# Side-chain replacements in a nanobody against a molybdate transport regulator

The target was the molybdate transport system regulatory protein from Glaciimonas, possibly a single domain of it.

Target sequence: MIDSKSIRLRVMRGDVIAFGPGKAALLLAIAEHGSISAAARSLEMSYRRAWMLVEEMNVSFQQPLVATATGGANGGGARITELARTILTRYERMSLKAAQAVAQDMAYIETLMIAEDKAFFAE

Starting nanobody, numbered sequentially along the chain: EVQLVESGGGLVQTGGSLRLSCTASGSNVRFIVMGWYRQVPGTQYELVAGIGYGGSTYYEDSVKGRFTISRDNAKNTLYLQMNSLKPEDTGMYYCAGYNLDTGDWSWGQGTQVTVSS

In silico complex, binder last:
């Protein structure tokens, strides 16, 4: 059972999520596994969805975030770019700061939610 | 379903050192970023230090040079080495992580650090 009692940051371009938790997770998985298919499996994500997210990232920024190997020596190889690493670093900092900024209010809101949850801050 | 458990807090004199640990329960838990936060009762939470999945570190200015965050991915353990402690470092220290797989934050229950004059 998934019980989401946290904030999730999304960088929006109009109605499109240019960057967010799913795209961050996919970039990290690609960096770890070296392929889009292996990254998708590690996230329990369909290959089609992973490719759609990669395509969205690669058209949302001034340079690609994911590069695929030409000639495919390792069959579907992929890596994240320098720009992707920069965006990930900024997203990590944003996430740390946002969690700090809302911690007190989130702890209070959690006391008002249904009782099967865990308290995660000073009460 | 991920639980974070802090340890290593205690009472220490000014100038002393402590090492905090934070262990994640469950296998194959991955975090986009993890951090240490502190609170003195009646005040806001302060980010002390953070560490990204790739090892990038972040420090609040007041702890730079004195505190070191590190992470052992094989043991699912986050550390905070605190040196040259000051009374203003007193507070409840919480470990938190932004879960890569679920997109949710997990928080520990905290460990008390008290620095006496």
């Amino acid at each position: 059972m998934i019980d989401s009692k946290s904030i999730r940051l999304r960088v929006m371009r109009g109605d499109v999520i240019a960057f967010g938790p799913g795209k961050a997770a996919l970039l990290l998985a690609i960096a770890e596994h070296g392929s889009i298919s292996a990254a998708a499996r590690s996230l329990e994500m369909s290959y089609r969805r992973a490719w759609m997210l990669v395509e969205e990232m690669n058209v949302s920024f001034q340079q690609p975030l994911v590069a695929t190997a030409t000639g495919g020596a390792n069959g579907g190889g992929a890596r994240i770019t320098e720009l992707a690493r920069t965006i990930l670093t900024r997203y990590e900092r944003m996430s740390l700061k946002a969690a700090q900024a809302v911690a007190q209010d989130m702890a209070y809101i959690e006391t008002l939610m249904i009782a099967e949850d865990k308290a995660f801050f000073a009460e | 379903e991920v639980q974070l458990v802090e340890s290593g807090g205690g009472l220490v004199q000014t100038g002393g050192s402590l090492r905090l640990s934070c262990t994640a329960s469950g296998s194959n838990v991955r975090f986009i970023v993890m951090g240490w936060y502190r609170q003195v009762p009646g005040t806001q939470y302060e980010l002390v230090a953070g560490i990204g999945y790739g090892g990038s570190t972040y420090y609040e200015d007041s702890v730079k040079g004195r505190f070191t965050i590190s992470r052992d991915n094989a043991k699912n353990t986050l550390y905070l080495q605190m040196n040259s402690l000051k009374p203003e470092d007193t507070g409840m220290y919480y470990c938190a992580g932004y879960n890569l797989d679920t997109g949710d934050w997990s928080w520990g229950q905290g460990t008390q650090v008290t620095v006496s004059s």

All structures and binding effects described here were computed, and none was measured.

## CDR1 and CDR3 on the target surface

The first design made the replacement V33I in CDR1, where the binder's Val33 packed against target Glu92 and Leu96. With isoleucine swapped in, the nanobody was predicted to be a much weaker binder than the starting sequence, which served as the baseline. No reliable bound arrangement emerged. Isoleucine is only one methylene group larger, so valine may already have filled the available space.

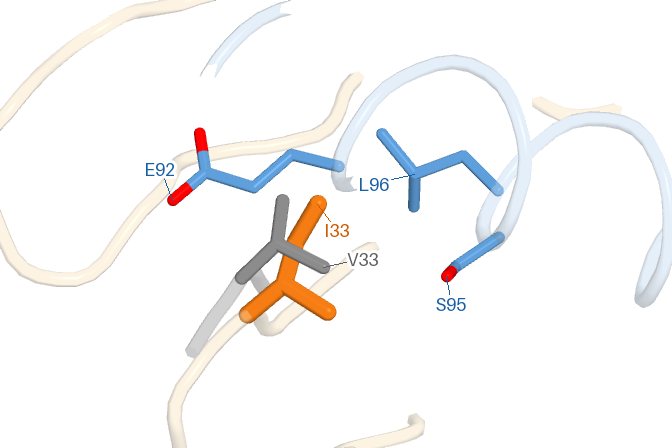
V33I beside target Glu92, Ser95 and Leu96, with the old side chain gray, the new one orange and target residues blue. Dashes in these pictures mark polar contacts in a single prediction; the text counts only contacts that most of the models share.

D104W replaced a CDR3 aspartate that formed a salt bridge with target Arg8. In this variant, the modelled interaction was preserved. Trp104 packed against target Ser6 and Arg8, perhaps compensating for the lost charge pair. Elsewhere, binder Ile32 shifted from target Leu28 to Tyr91 and Glu92, and binder Arg30 and Tyr53 each lost a hydrogen bond. The baseline kept Asp104.

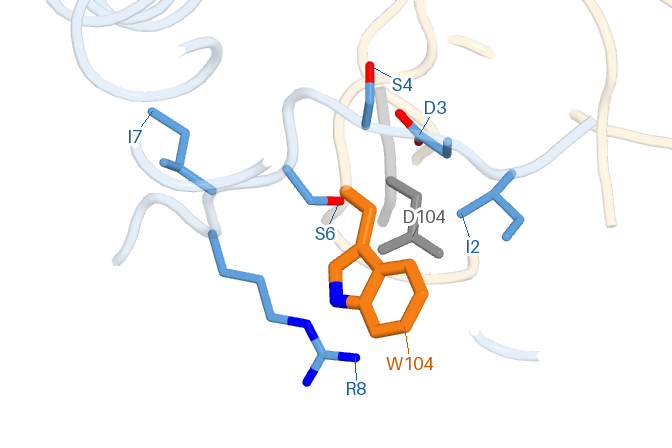
D104W near target Ser6, Ile7 and Arg8.

Y98H altered a CDR3 tyrosine that lay against target Pro21, Tyr91 and Ser95 and hydrogen-bonded to Tyr91. Relative to the baseline, this design was predicted to bind better, and it became the new baseline. His98 retained only the Pro21 contact, so added contacts could not explain the gain. A smaller polar side chain may have been easier to accommodate.

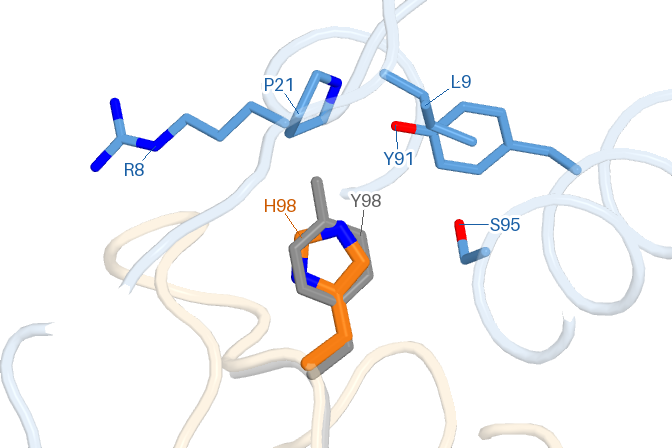
Y98H among target Pro21, Tyr91 and Ser95.

## Positions 35 and 32 in CDR1

G35D introduced a charge at the binder's Gly35, which only grazed target Leu96. The replacement was predicted to be highly detrimental to binding and was discarded. Asp35 formed a salt bridge with target Arg48, but with the nanobody docked differently. The original arrangement probably could not accommodate the new side chain.

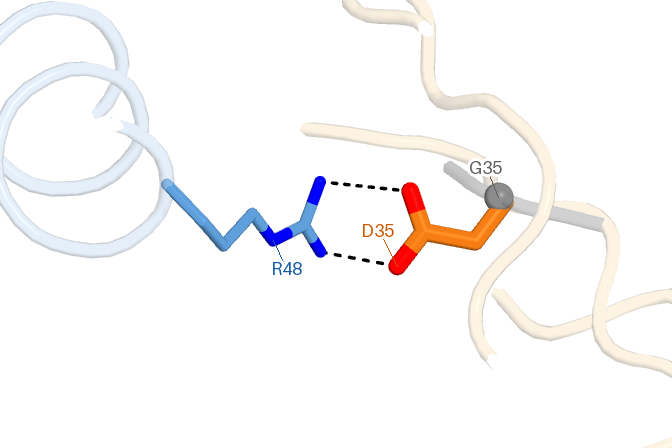
G35D with target Arg48, the old binder superimposed on the new pose.

I32N placed an amide where the binder's Ile32 rested against target Leu28. By computation, it lowered affinity sharply, and no dependable pose was found. Asparagine is a poor partner for leucine, so the loss of hydrophobic packing was a plausible cause. Ile32 stayed.

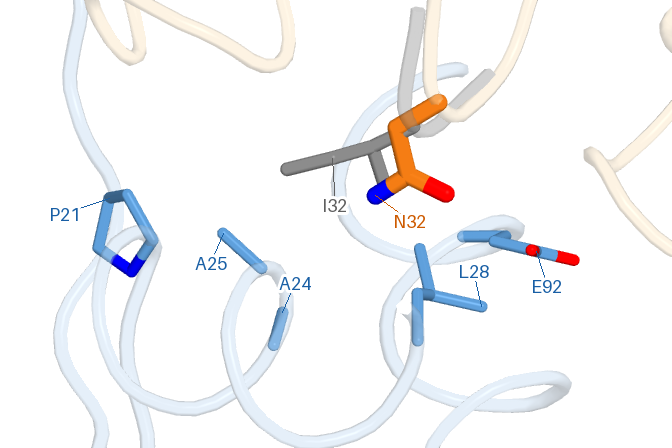
I32N near target Pro21, Ala25 and Leu28.

G35A added just a methyl group to the binder glycine at the edge of target Leu96. It yielded a nanobody expected to grip the target far less firmly than the baseline, and was dropped. Ala35 still scarcely reached Leu96. Binder His98 traded target Pro21 for Tyr91 and Ser95, and binder Leu47 gained a backbone hydrogen bond to target Gln100. These shifts did not explain so large a loss. Together with G35D, the result suggested that the position needed glycine's small size or backbone freedom.

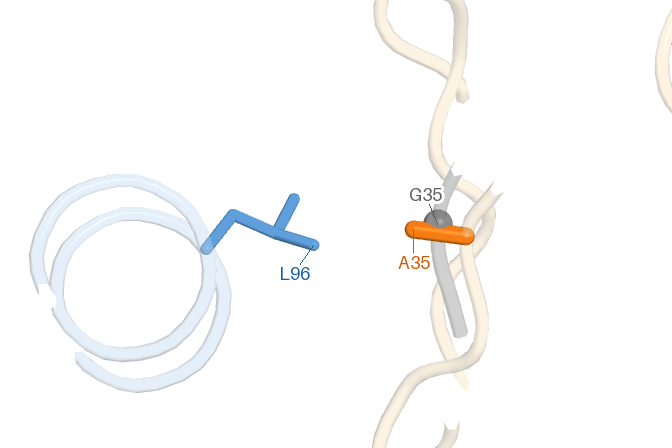
G35A beside target Leu96.

## The CDR2 and CDR3 loops

G54M gave a side chain to a CDR2 glycine that had no consistent contact with the target. With methionine in place, the nanobody was predicted to be a stronger binder, and this design became the baseline. Met54 packed against target Leu28 and Ile80. Its flexible, nonpolar chain probably covered hydrophobic surface that glycine had left unused.

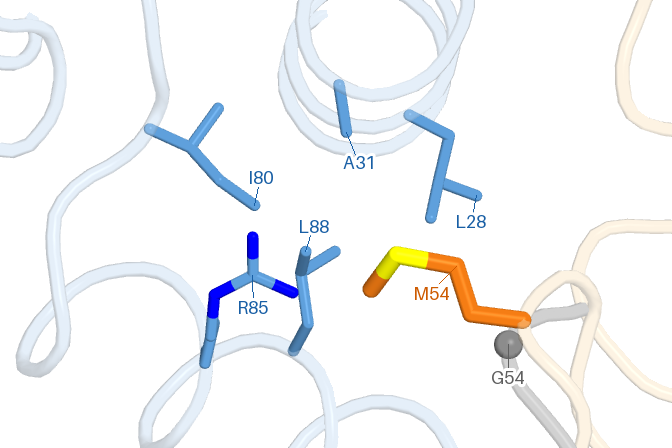
G54M near target Leu28, Ala31, Ile80 and Leu88.

S106G removed the side chain of a CDR3 serine that made no lasting target contact. The computed interaction was essentially unchanged. Gly106 brushed target Ser4, while binder Tyr58 lost its contacts with target Thr89 and Glu92. Neither the serine nor those contacts appeared essential, and the baseline stood.

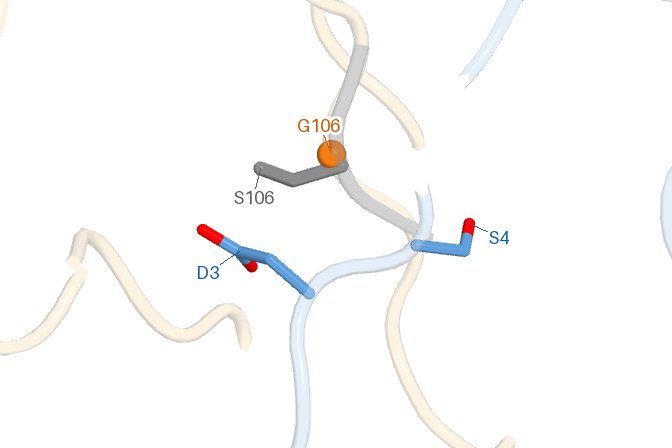
S106G near target Asp3 and Ser4.

D101N neutralized a CDR3 aspartate that lightly touched target Ser42 and Leu43. The design was predicted to bind about as well as the baseline and was not adopted. Asn101 remained just as peripheral, suggesting that its charge mattered little. Binder Arg30 exchanged a hydrogen bond to target Ser42 for a salt bridge with target Glu32, and binder Ile32 gained contact with target Tyr91.

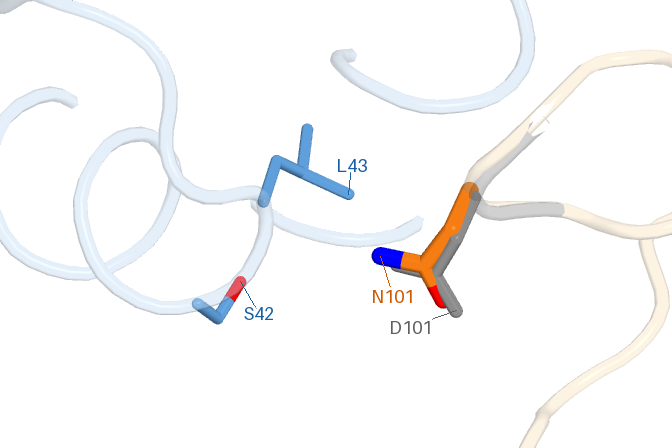
D101N beside target Ser42 and Leu43.

H98Q changed the binder's His98, which in the current baseline packed on target Pro21 and hydrogen-bonded to Tyr91. The replacement was predicted to benefit binding and was carried forward alongside Met54. Gln98 hydrogen-bonded to target Ser95 instead, and binder Ile32 took up contact with Pro21. The progression from tyrosine through histidine to glutamine suggested that a slim, flexible polar group suited this site better than a ring.

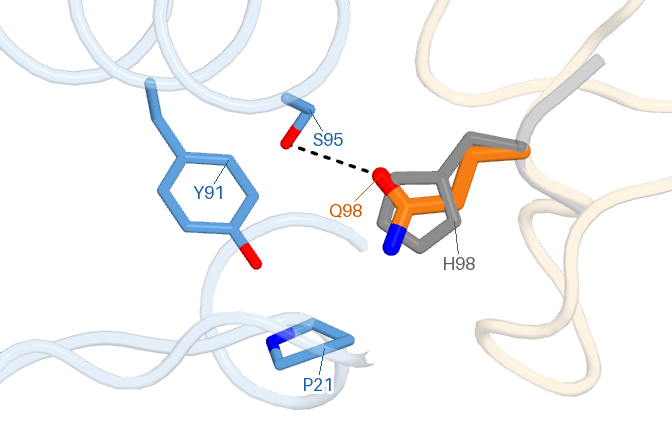
H98Q among target Pro21, Tyr91 and Ser95.

M54Y put an aromatic ring where the binder's Met54 met target Leu28 and Ile80. In the model, it lowered affinity, so Met54 was retained. Tyr54 kept Leu28 but contacted Ala31 in place of Ile80. Binder Tyr53 and Ser56 gained hydrogen bonds to target Glu92, while Tyr53 stopped packing against target Glu32. The rigid, bulky ring may have fitted the patch poorly and displaced its neighbors.

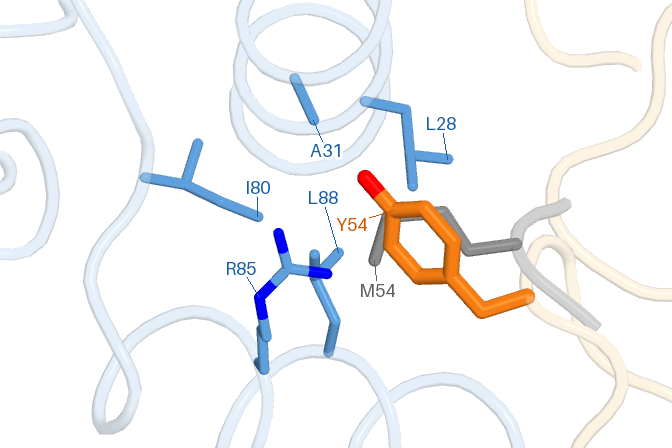
M54Y near target Leu28, Ala31 and Ile80.

D101W brought a large side chain to the binder's Asp101, on the fringe of target Ser42 and Leu43. The resulting design was expected to hold the target about as firmly as the baseline. Trp101 hydrogen-bonded to the Ser42 backbone and packed on Leu43, which binder Leu100 now also touched. However, binder Arg30 lost its hydrogen bonds to Ser42, so gains and losses may have cancelled. Asp101 remained.

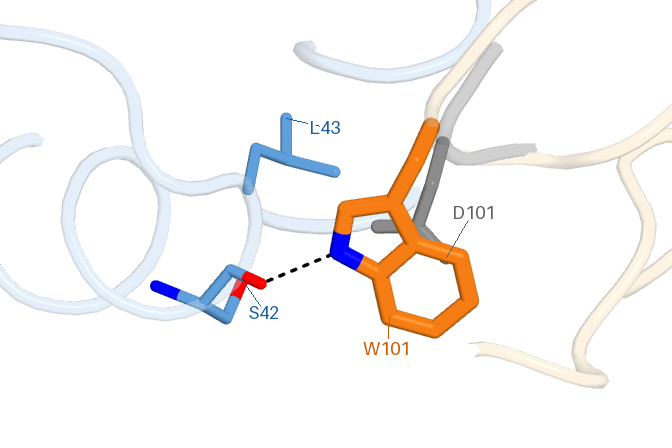
D101W beside target Ser42 and Leu43.

## CDR2 around target Leu28

Y53H shortened the binder's Tyr53, which packed against target Leu28 and Glu32 and hydrogen-bonded to the latter. With histidine substituted, predicted binding matched the baseline, which stayed in place. His53 touched only Leu28, implying that the Glu32 contacts contributed little overall.

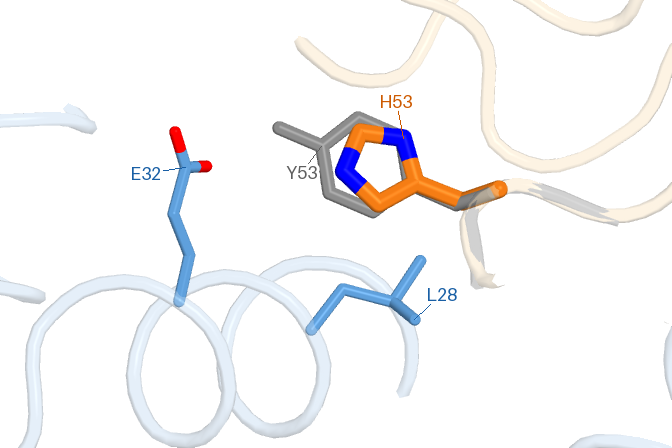
Y53H with target Leu28 and Glu32.

Y53R placed a positive charge at the same binder position, where tyrosine spanned target Leu28 and Glu32. The modelled interaction was again maintained, and Tyr53 was kept. Arg53 packed on Leu28 and formed a salt bridge with Glu32. Surface charge pairs often repay little more than the cost of shedding water, and the Leu28 contact shared by all three residues may have mattered more.

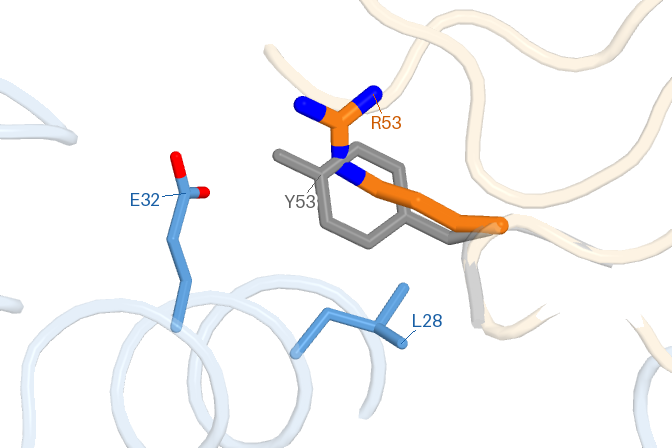
Y53R with target Leu28 and Glu32.

M54L substituted a branched side chain for the binder methionine lying against target Leu28 and Ile80. Predicted binding was comparable to that of the baseline, which kept Met54. Leu54 contacted Leu28 and Ala31, and binder Leu47 lost its packing on target Gln100. Since leucine and tyrosine both gave up Ile80, that loss alone could not explain tyrosine's weaker prediction. Moderate size and aliphatic character seemed more important.

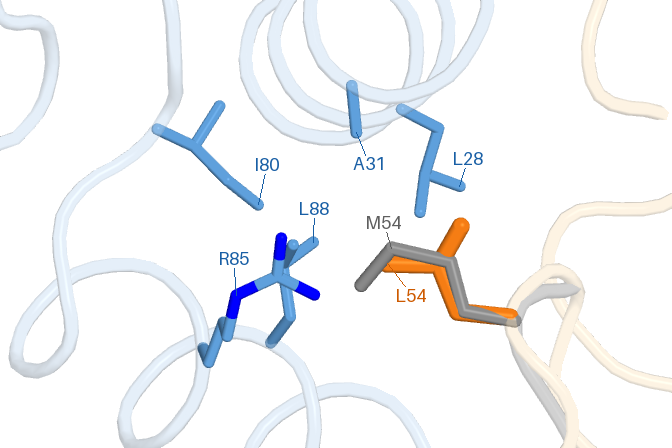
M54L near target Leu28, Ala31 and Ile80.

## Near target Arg8 and Leu96

T102D added a negative charge at a CDR3 threonine in marginal contact with target Arg8. The replacement was predicted to be neutral for binding and was not retained. Asp102 made a backbone hydrogen bond to Arg8 but no salt bridge, while binder Trp105 lost its backbone hydrogen bond to target Ser6. One bond may simply have offset the other.

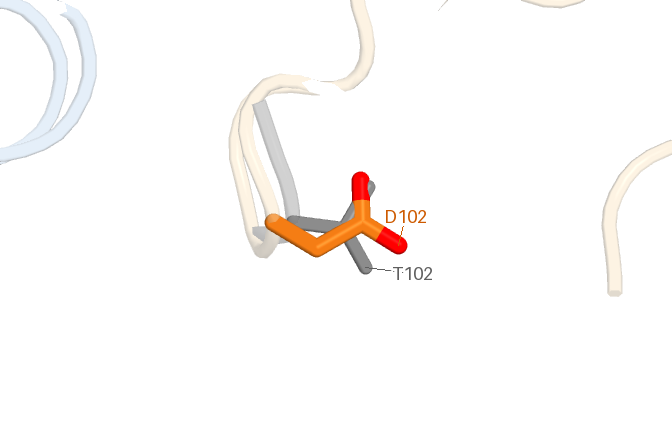
T102D, with no target residue close enough to be drawn.

G50R introduced a long, charged side chain at a CDR2 glycine that just reached target Leu96. Computed affinity fell steeply, and no credible complex was obtained. Arginine probably lacked room against the target helix, where Arg93 and Lys97 could also have repelled it. The baseline was unchanged.

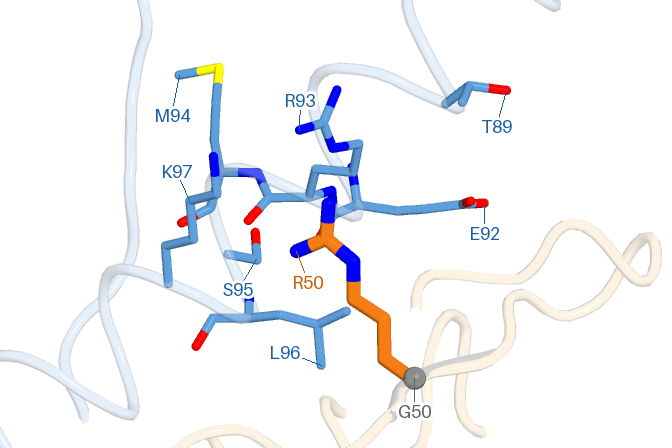
G50R laid onto the baseline pose, near target Glu92, Arg93, Leu96 and Lys97.

## The complete interface

The best design combined G54M with glutamine at position 98, reached by way of histidine. It was predicted to bind far better than the starting nanobody, and its interface was modelled with confidence.

Final sequence: EVQLVESGGGLVQTGGSLRLSCTASGSNVRFIVMGWYRQVPGTQYELVAGIGYMGSTYYEDSVKGRFTISRDNAKNTLYLQMNSLKPEDTGMYYCAGQNLDTGDWSWGQGTQVTVSS

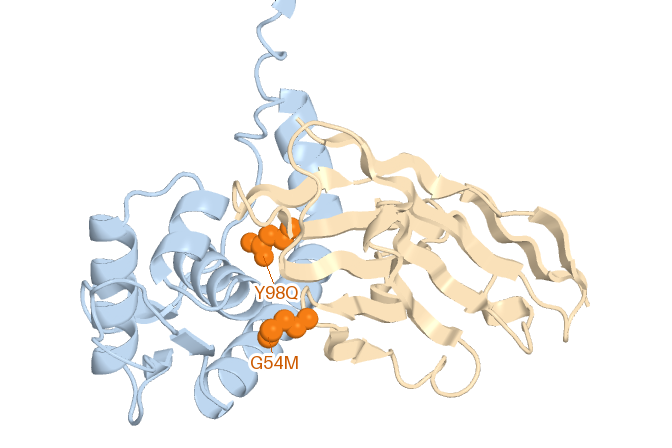
The final complex, with the target pale blue, the binder pale orange and the side chains that differ from the start shown as orange spheres.

In the final model, binder Val33, Tyr37, Leu47 and Trp105 gathered around target Leu96, with Tyr45 and Trp107 continuing along the helix to Ala103. Binder Ile32, Tyr53, Met54 and Leu100 surrounded target Leu28. Tyr37, Tyr45, Leu47, Leu100, Trp105 and Trp107 were never varied, so their importance rested on contacts alone.

The predictions favored a hydrophobic isoleucine at binder position 32, a compact valine at 33, methionine or leucine at 54, and a slim polar glutamine at 98, within reach of target Ser95. Position 53 accepted tyrosine, histidine or arginine, all touching target Leu28. Positions 101, 102, 104 and 106 tolerated the replacements tried, without predicted gain.

The predictions argued against extra bulk near target Leu96, where the binder fared best with Val33, Gly35 and Gly50, and against asparagine at 32 or tyrosine at 54. They favored close, uncrowded packing around the two target leucines over additional charge pairs at the rim.